# Mutating an antibody Fv against a DUF6165 family protein

## The starting design

The starting design was an antibody Fv, a pair of heavy and light variable domains, set against a largely helical site on a DUF6165 family protein from Alphaproteobacteria.

Target sequence: MRLKIDVSPGEVIDKLVILSIKAAHIDAADKLAHVRREMAALEEVVGPVVRGHDALPPLIAELREINQALWDIEDALRVHEGKADFGPDFVARARLVYQTNDRRAAVKAKINDLLGSDIAEQKAYSV

Starting design: VH: QVQLVQSGAEVKKPGSSVKVSCKASGGTSEYMAISWVRQAPGQGLEWMGGIRFFFGKTNYAQKFQGRVTITADESTSTAYMELSSLRSEDTAVYYCARQGYEFFAIYLDVWGQGTTVTVSS VL: QSVLTQPPSVSEAPRQRVTISCSGSSSSVGNLAINWYQQLPGKAPKLLIYYNDRRPSGVSDRFSGSKSGTSASLAISGLQSEDEADYYCAAYDFSLRAFVFGGGTQLTVL

Co-folded model of the target and the binder:
């Protein structure tokens, strides 16, 4: 059974980017085939839209670099955690997680605005 | 439709600097990005760095970090590459190329004619 | 760093088919889009193939790209003397934020 839901194009593209990064890190052939099938389904939906908008590909490339940076930062933080190494380098990397996620949200918002989406990710505010 | 026209050949002495220009015409946009690639005589292609106009970001190959500076003038759609502390090994043809995009692919779709830089004493 | 390995040279007779390989790793050739460039003697490189198997407008359908596992291939059918050139595979590495080129393959049409 398949369920249909309304999602922003920024969310779909972000998921597709994350899956492409995961695929590079999966050794098990059955898990990789599953991820690639999910990627193909999403690419079929967004591919024509992306090819119709010259401004989208550079934004997608930026989102890909941002998600790669998050992956690399989180890997580095797990190494620090395993050694109980919480010095200035750990703190700087941890602060980069929040800063990098703010950039990710901003790029997703630009994608949604460009495509005229009325569905947008709501950011939680703190006082 | 986009064309990249580079500045002319240069002969330089060791220790000096060279600045090559790359002017884009015919369908430029604020999202344009330019890479610089060099080729020493009889050798392969070597990426040096690039600039993304929209983000104002430059990236440099580690080999050239500290010696190369890439800039752009958006008003004239022109990118510049400056290489300092020149050595004889820097004798090469220097190409600019526009970055194209297709989904997750980034590629160099339009190339300039090349600029020959000769470094000799 | 990502390394893309090409044979230094290949040769084949006119009107025949040749393939040029580009080998790497799962994180390079396996995961990254592979592009191919043709460089005629004394000329600037020209994009032949992007996104593994797509041709830009104006590129002959005699040129085709493919990718399987950790290897990509450029195939040229109906070889002509004007196909004598150097051919480079390349990819954009998103961690390095840099292009990586293969060493190039010199094609001779005998």
């Amino acid at each position: 059974m398949r369920l249909k839901i309304d999602v922003s194009p920024g969310e779909v593209i972000d998921k597709l980017v994350i899956l492409s990064i995961k695929a590079a890190h999966i050794d098990a052939a059955d898990k990789l085939a599953h991820v690639r099938r999910e990627m193909a389904a999403l690419e079929e939906v967004v591919g024509p839209v992306v090819r119709g908008h010259d401004a989208l590909p550079p934004l997608i490339a930026e989102l890909r670099e941002i998600n790669q940076a998050l992956w690399d930062i989180e890997d580095a933080l797990r190494v620090h955690e395993g050694k109980a190494d919480f010095g200035p380098d750990f703190v700087a990397r941890a602060r980069l997680v929040y800063q990098t996620n703010d950039r990710r949200a901003a790029v997703k918002a630009k994608i949604n605005d460009l495509l005229g989406s009325d569905i947008a990710e709501q950011k939680a505010y703190s006082v | 439709q986009v064309q990249l026209v580079q500045s002319g050949a240069e002969v330089k002495k060791p220790g000096s600097s060279v600045k090559v220009s790359c002017k884009a015409s015919g369908g430029t946009s604020e999202y344009m990005a330019i890479s610089w690639v060099r080729q020493a005589p009889g050798q392969g292609l070597e990426w040096m760095g690039g600039i993304r106009f929209f983000f104002g970001k430059t990236n440099y190959a580690q080999k050239f970090q500290g010696r190369v500076t890439i800039t752009a003038d958006e008003s004239t759609s022109t990118a510049y590459m400056e290489l300092s502390s020149l050595r004889s090994e820097d004798t090469a043809v220097y190409y600019c190329a526009r970055q194209g995009y297709e989904f997750f692919a980034i590629y160099l779709d339009v190339w300039g004619q090349g600029t020959t830089v000769t470094v000799s004493s | 760093q990502s390394v893309l390995t090409q044979p230094p040279s290949v040769s084949e007779a006119p009107r025949q088919r040749v393939t040029i390989s580009c080998s790497g790793s799962s994180s390079s050739v396996g995961n990254l889009a592979i592009n191919w460039y043709q460089q005629l003697p004394g000329k600037a490189p020209k994009l032949l193939i992007y996104y593994n198997d797509r041709r830009p407008s104006g590129v002959s359908d005699r040129f085709s790209g493919s990718k399987s596992g950790t290897s990509a291939s450029l195939a040229i059918s109906g070889l002509q003397s004007e196909d004598e050139a150097d051919y480079y595979c390349a990819a954009y590495d998103f961690s390095l934020r840099a292009f990586v080129f293969g060493g190039g393959t010199q094609l001779t049409v005998l």

All structures and binding changes described here were predicted by computation, not observed in experiments. Numbering is sequential along each chain, and residues labelled neither heavy nor light belong to the target.

CDR-H3 supplied a hydrophobic centre. Heavy F103 lay against L16, E43, V46 and V50, heavy F104 against L16, V17 and S20, and heavy Y101 against P57, P58 and A61. Heavy Y31 rested on A55, heavy F55 on E62, light N31 on A24 and light F94 on R64.

Polar contacts converged on E65, which formed a salt bridge with heavy R52, accepted a hydrogen bond from light Y92 and touched light R97. Heavy K57 sat near another positive residue, R103.

## Heavy I106->T + light F94->I

This variant ranked worse than the start and was dropped. Heavy I106 had only grazed A61, and threonine made no lasting contact. Light I94 lay against A23 and A24 instead of R64, because the Fv had docked differently. Both side chains became smaller, and either change could have unsettled it.

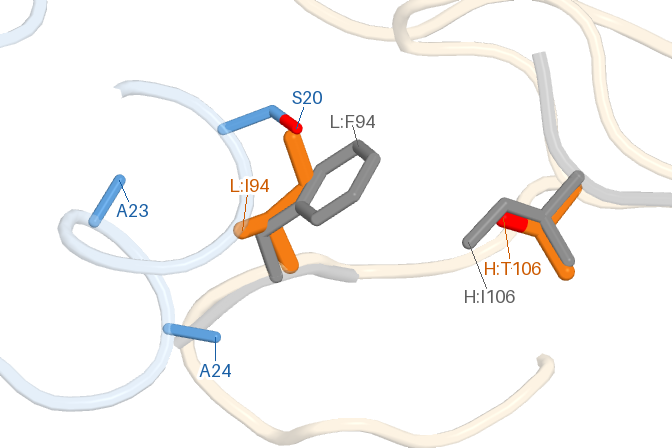
Light F94->I and heavy I106->T near S20, A23 and A24, with the old binder laid onto the new pose, old side chains gray, new ones orange and target residues blue. Each close-up shows one of several predicted models, with close polar atoms joined by dashes; only those that persist from model to model count as bonds in the text.

## Heavy Y31->D

Predicted affinity decreased, so the start was retained. The tyrosine had covered A55, whereas with aspartate the model could not place the Fv reliably. A short, charged side chain probably made a poor substitute for a ring on this small nonpolar surface.

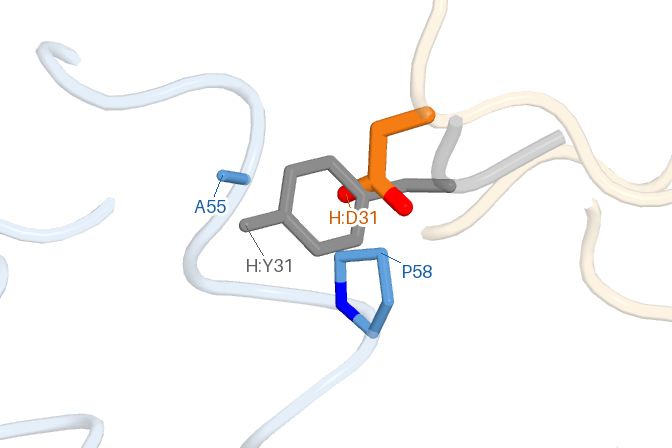
Heavy Y31->D with target A55 and P58.

## Light N31->R

This variant ranked better and became the best design so far. Asparagine had simply touched A24. Arginine lay along both A24 and H25 and hydrogen-bonded to the backbone of A24, so its length and donor groups plausibly gave it a better hold on this helix. Elsewhere, heavy R52 gained a salt bridge with E62.

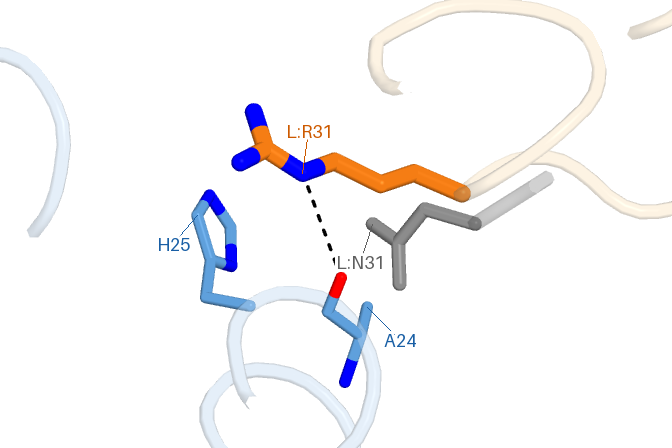
Light N31->R beside A24 and H25, with the old binder laid onto the new pose.

## Heavy R52->K + light F94->M

The pair made binding less likely, by the model, and was discarded. Lysine kept the salt bridges with E62 and E65, and methionine kept the phenylalanine's contacts with R64, E65 and Q68. Heavy F104 gained I60 and R64, while heavy F55 lost L59. With so much preserved, the contacts offered no clear explanation.

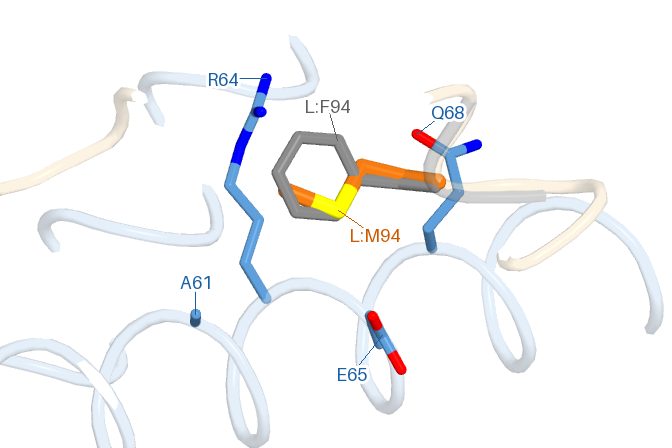
Light F94->M among A61, R64, E65 and Q68.

## Heavy F55->L

Predicted affinity was about the same, and phenylalanine stayed. The ring had touched L59 and E62, whereas leucine reached only E62. Heavy Y101 exchanged P58 for I60, and light R97 no longer sat near the similarly charged R103. A smaller hydrophobic side chain seemed adequate here.

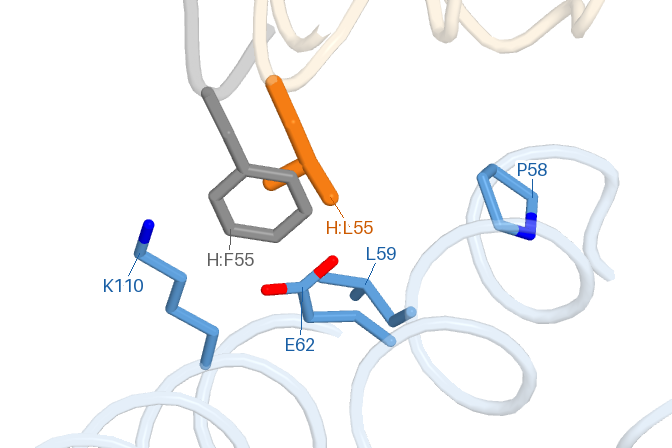
Heavy F55->L with P58, L59, E62 and K110.

## Heavy E30->K + light A33->S

Predicted affinity increased, and both mutations were carried forward. Neither position touched the target consistently, before or after, so direct contacts did not explain the gain. Reversing a negative charge might have suited the site's acidic residues, or serine might have adjusted CDR-L1, but the two were never tested apart.

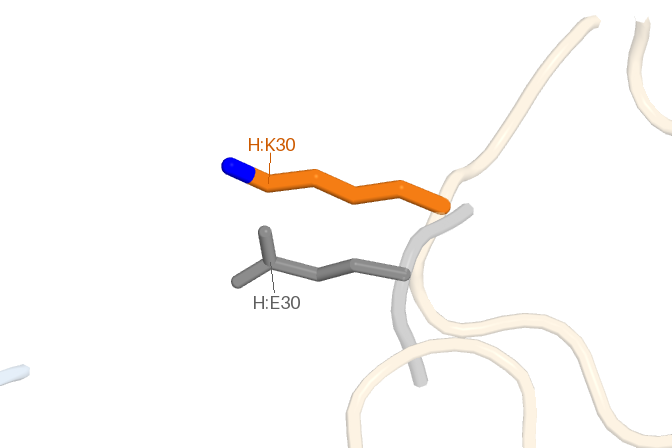
Heavy E30->K, with no target residue close enough to draw.

## Heavy D109->G + light V29->I

The variant ranked better and took over as the best design so far. Both positions were out of regular contact with the target in either form, but heavy S29 gained a hydrogen bond to D54. Glycine removed a negative charge at the base of CDR-H3, and isoleucine added bulk within CDR-L1. Either could have altered how the loops were presented.

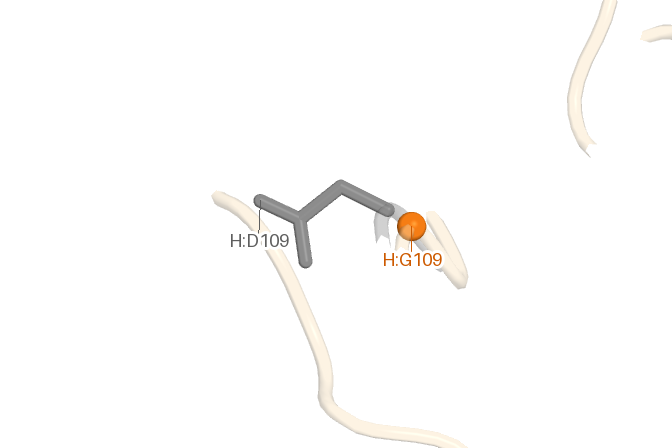
Heavy D109->G, with no target residue within drawing range.

## Heavy Y31->N + light R31->T

Predicted affinity decreased sharply, and neither mutation was kept. Heavy Y31 had lain on D54 and A55, while light R31 had touched A24 and H25 and by now hydrogen-bonded to H25. In a new orientation, heavy N31 bonded to the backbone of E65 and light T31 to R36. These new hydrogen bonds apparently did not compensate for two lost footholds.

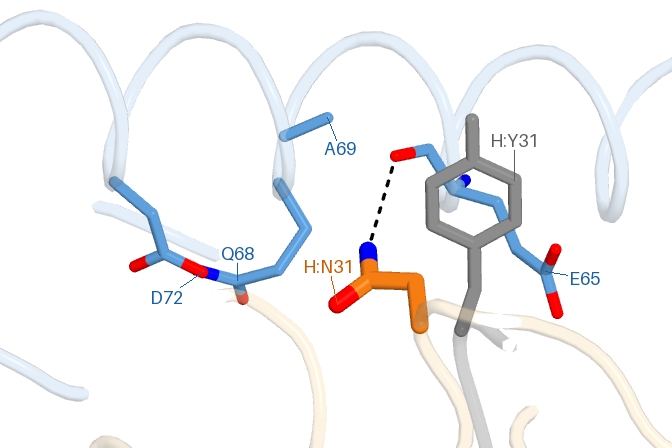
Heavy Y31->N near E65, Q68, A69 and D72, with the old binder laid onto the new pose.

## Heavy F104->N + light F94->Y

By the model, this variant was far less likely to bind, and it was set aside. Heavy F104 had covered L16, V17, S20 and M39, of which asparagine retained only M39. As the Fv shifted, light Y94 met A24 instead of R64, E65 and Q68. A small amide seemed ill suited to the hydrophobic patch, although the tyrosine's added hydroxyl could also have contributed.

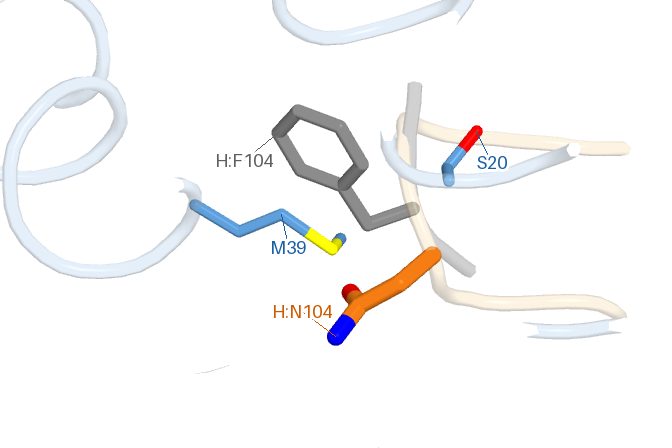
Heavy F104->N with S20 and M39, the old binder laid onto the new pose.

## Heavy Y31->M + light R31->S

This combination ranked far worse and was not adopted. The Fv was repositioned, taking heavy M31 to E65 and A69 and leaving light S31 just brushing R36. The tyrosine's hold on D54 and A55 was gone, as was the arginine's on A24 and H25. Serine probably lacked the necessary reach, though methionine's share of the loss was unknown.

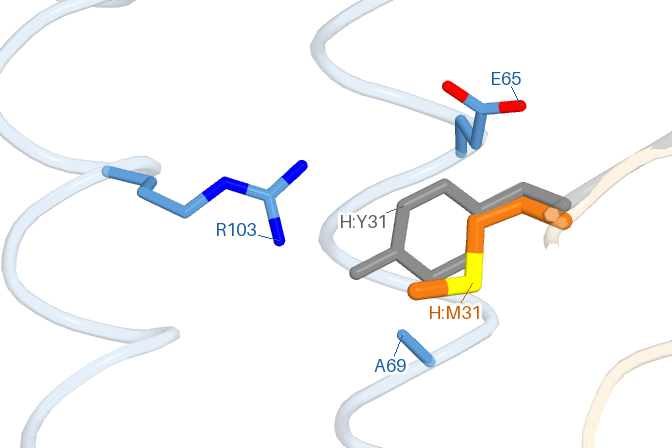
Heavy Y31->M near E65, A69 and R103, with the old binder laid onto the new pose.

## Heavy Y31->D + light F94->P

A large decrease in predicted affinity ruled this pair out. It removed the rings lying on D54 and A55 and on R64, E65 and Q68, and no dependable binding arrangement emerged. The aspartate had already been unfavorable alone in the starting design. Proline may have added to the loss by constraining the CDR-L3 backbone.

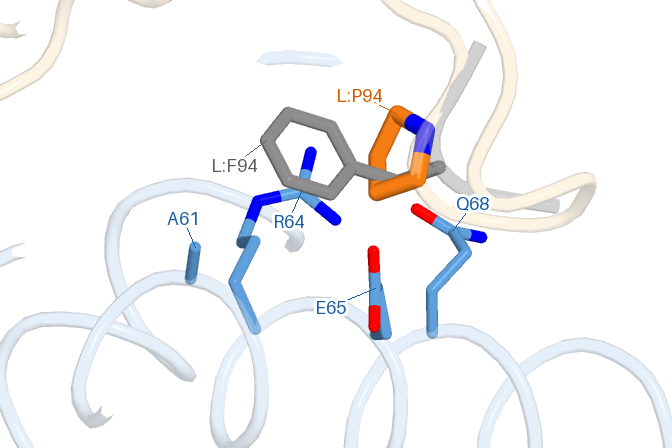
Light F94->P with A61, R64, E65 and Q68, the variant laid onto the earlier design's pose.

## Light Y92->R

This single mutation ranked far worse, so tyrosine was retained. Its hydroxyl had hydrogen-bonded to E65. Although arginine can pair with glutamate, it found no stable partner on the target, and the Fv settled differently. The position probably depended on a rigid ring holding a donor in place.

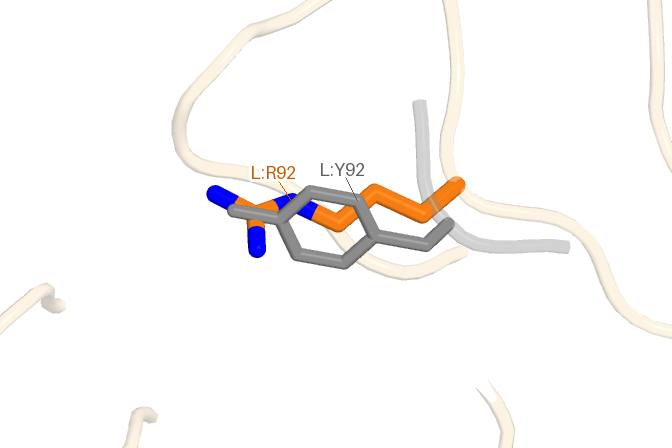
Light Y92->R, with the old binder laid onto the new pose and no target residue near enough to draw.

## Light R31->L + light F94->L

The two leucines made binding much less likely, by the model, and were rejected. The docking changed: light L31 met R36 instead of A24 and H25, and light L94 left R64, E65 and Q68 for A23 and A24. Leucine could supply neither arginine's hydrogen bond nor phenylalanine's flat face, and either loss may have mattered.

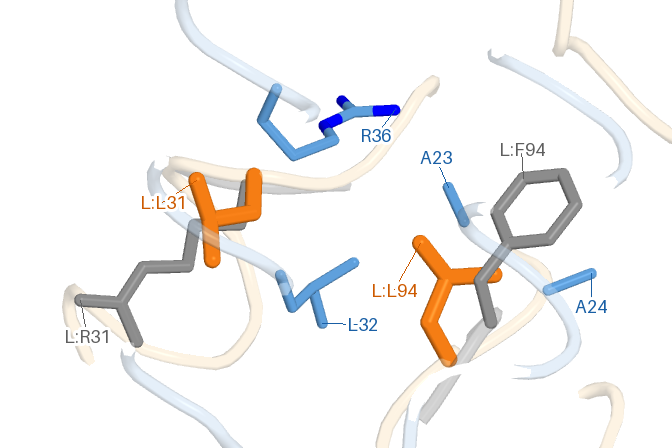
Light F94->L and light R31->L with A23, A24, L32 and R36, the old binder laid onto the new pose.

## Heavy F55->S + heavy F104->L

Predicted affinity decreased, and both phenylalanines stayed. Heavy F55 had been resting on P58 and L59, which serine did not hold. Heavy L104 kept L16 and V17 but lost S20 and M39, and neighbouring heavy F103 lost V46 and V50. Reduced hydrophobic coverage was a plausible cause, though it could not be assigned to one mutation.

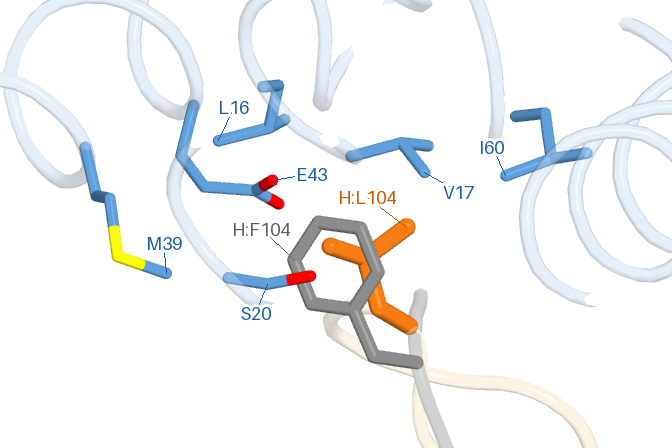
Heavy F104->L among L16, V17, S20, M39, E43 and I60.

## Heavy Y31->N + heavy F55->D

This variant ranked worse and went no further. Asparagine still touched D54 and A55, but aspartate gave up P58 and L59, nonpolar residues that would be expected to suit a charge poorly. Heavy R52 also traded its salt bridge with E65 for one with E62, bonded to the backbone of P58 and approached the positively charged K110.

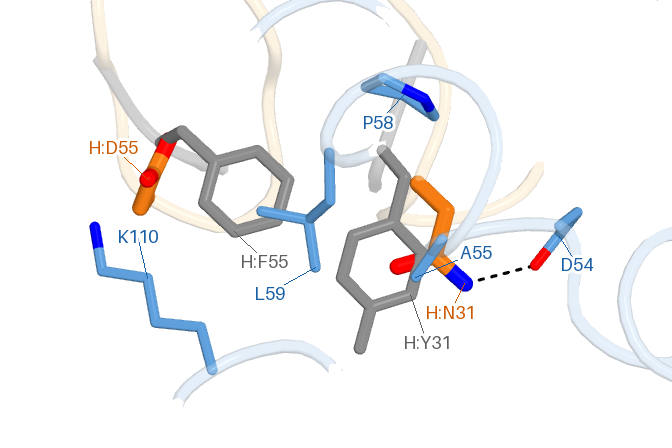
Heavy Y31->N and heavy F55->D with D54, A55, P58, L59 and K110.

## Heavy Y31->K + light Y92->K

Predicted affinity decreased greatly, and the lysines were not kept. Heavy K31 still lay on D54 and A55, and light K92 replaced the hydrogen bond to E65 with a salt bridge. The contacts alone did not explain the loss. As with arginine at light 92, a flexible positive side chain may have been no substitute for the ring, though heavy K31 could share the responsibility.

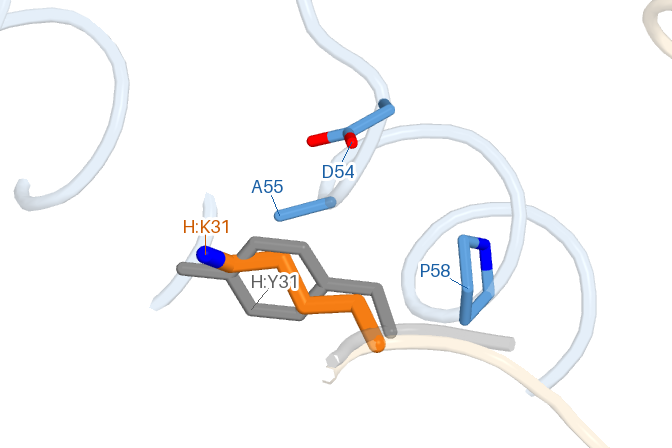
Heavy Y31->K with D54, A55 and P58.

## The final design

The best design overall carried light N31->R, heavy E30->K + light A33->S, and heavy D109->G + light V29->I. It ranked far better than the start, and its interface was modelled with confidence.

Final design: VH: QVQLVQSGAEVKKPGSSVKVSCKASGGTSKYMAISWVRQAPGQGLEWMGGIRFFFGKTNYAQKFQGRVTITADESTSTAYMELSSLRSEDTAVYYCARQGYEFFAIYLGVWGQGTTVTVSS VL: QSVLTQPPSVSEAPRQRVTISCSGSSSSIGRLSINWYQQLPGKAPKLLIYYNDRRPSGVSDRFSGSKSGTSASLAISGLQSEDEADYYCAAYDFSLRAFVFGGGTQLTVL

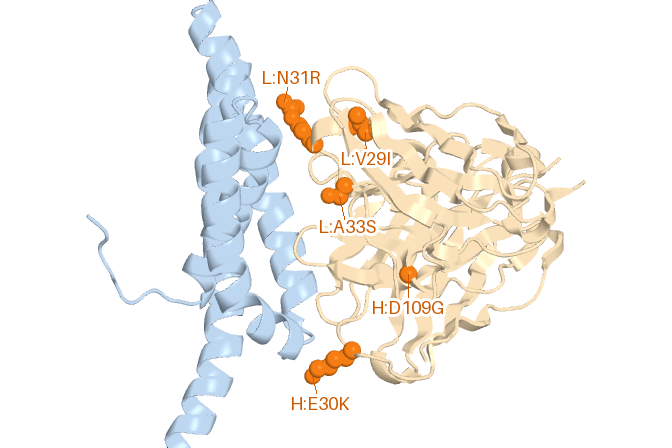
The whole final complex, with the target pale blue, the binder pale orange and side chains that differ from the start as orange spheres.

## What this target wants from a binder

The predictions favored large aromatic side chains across the hydrophobic surface: heavy F103 and heavy F104 around L16, V17, M39, V46 and V50, with heavy Y101 on P57, P58 and A61. Heavy 101 and 103 were never varied, so their importance was inferred from contacts alone. Heavy 55 accepted phenylalanine or leucine, while variants with small polar residues there ranked worse.

Around E65, the favored arrangement was a hydrogen bond from light Y92, salt bridges from heavy R52 and heavy K57, and light F94 lying across R64, E65 and Q68. At the edges, the model preferred tyrosine at heavy 31, over D54 and A55, and arginine at light 31, long enough to bond near A24 and H25. Heavy S29 and light S95 added hydrogen bonds to D54 and D72. The four retained mutations outside the contact surface were supported only as pairs.

The predictions argued most directly against aspartate at heavy 31 and arginine at light 92. Every variant replacing light F94, heavy F104 or light R31 also ranked worse, though always with a second mutation present. Overall, they favored keeping the aromatic rings over exchanging them for charges, even where a new salt bridge formed.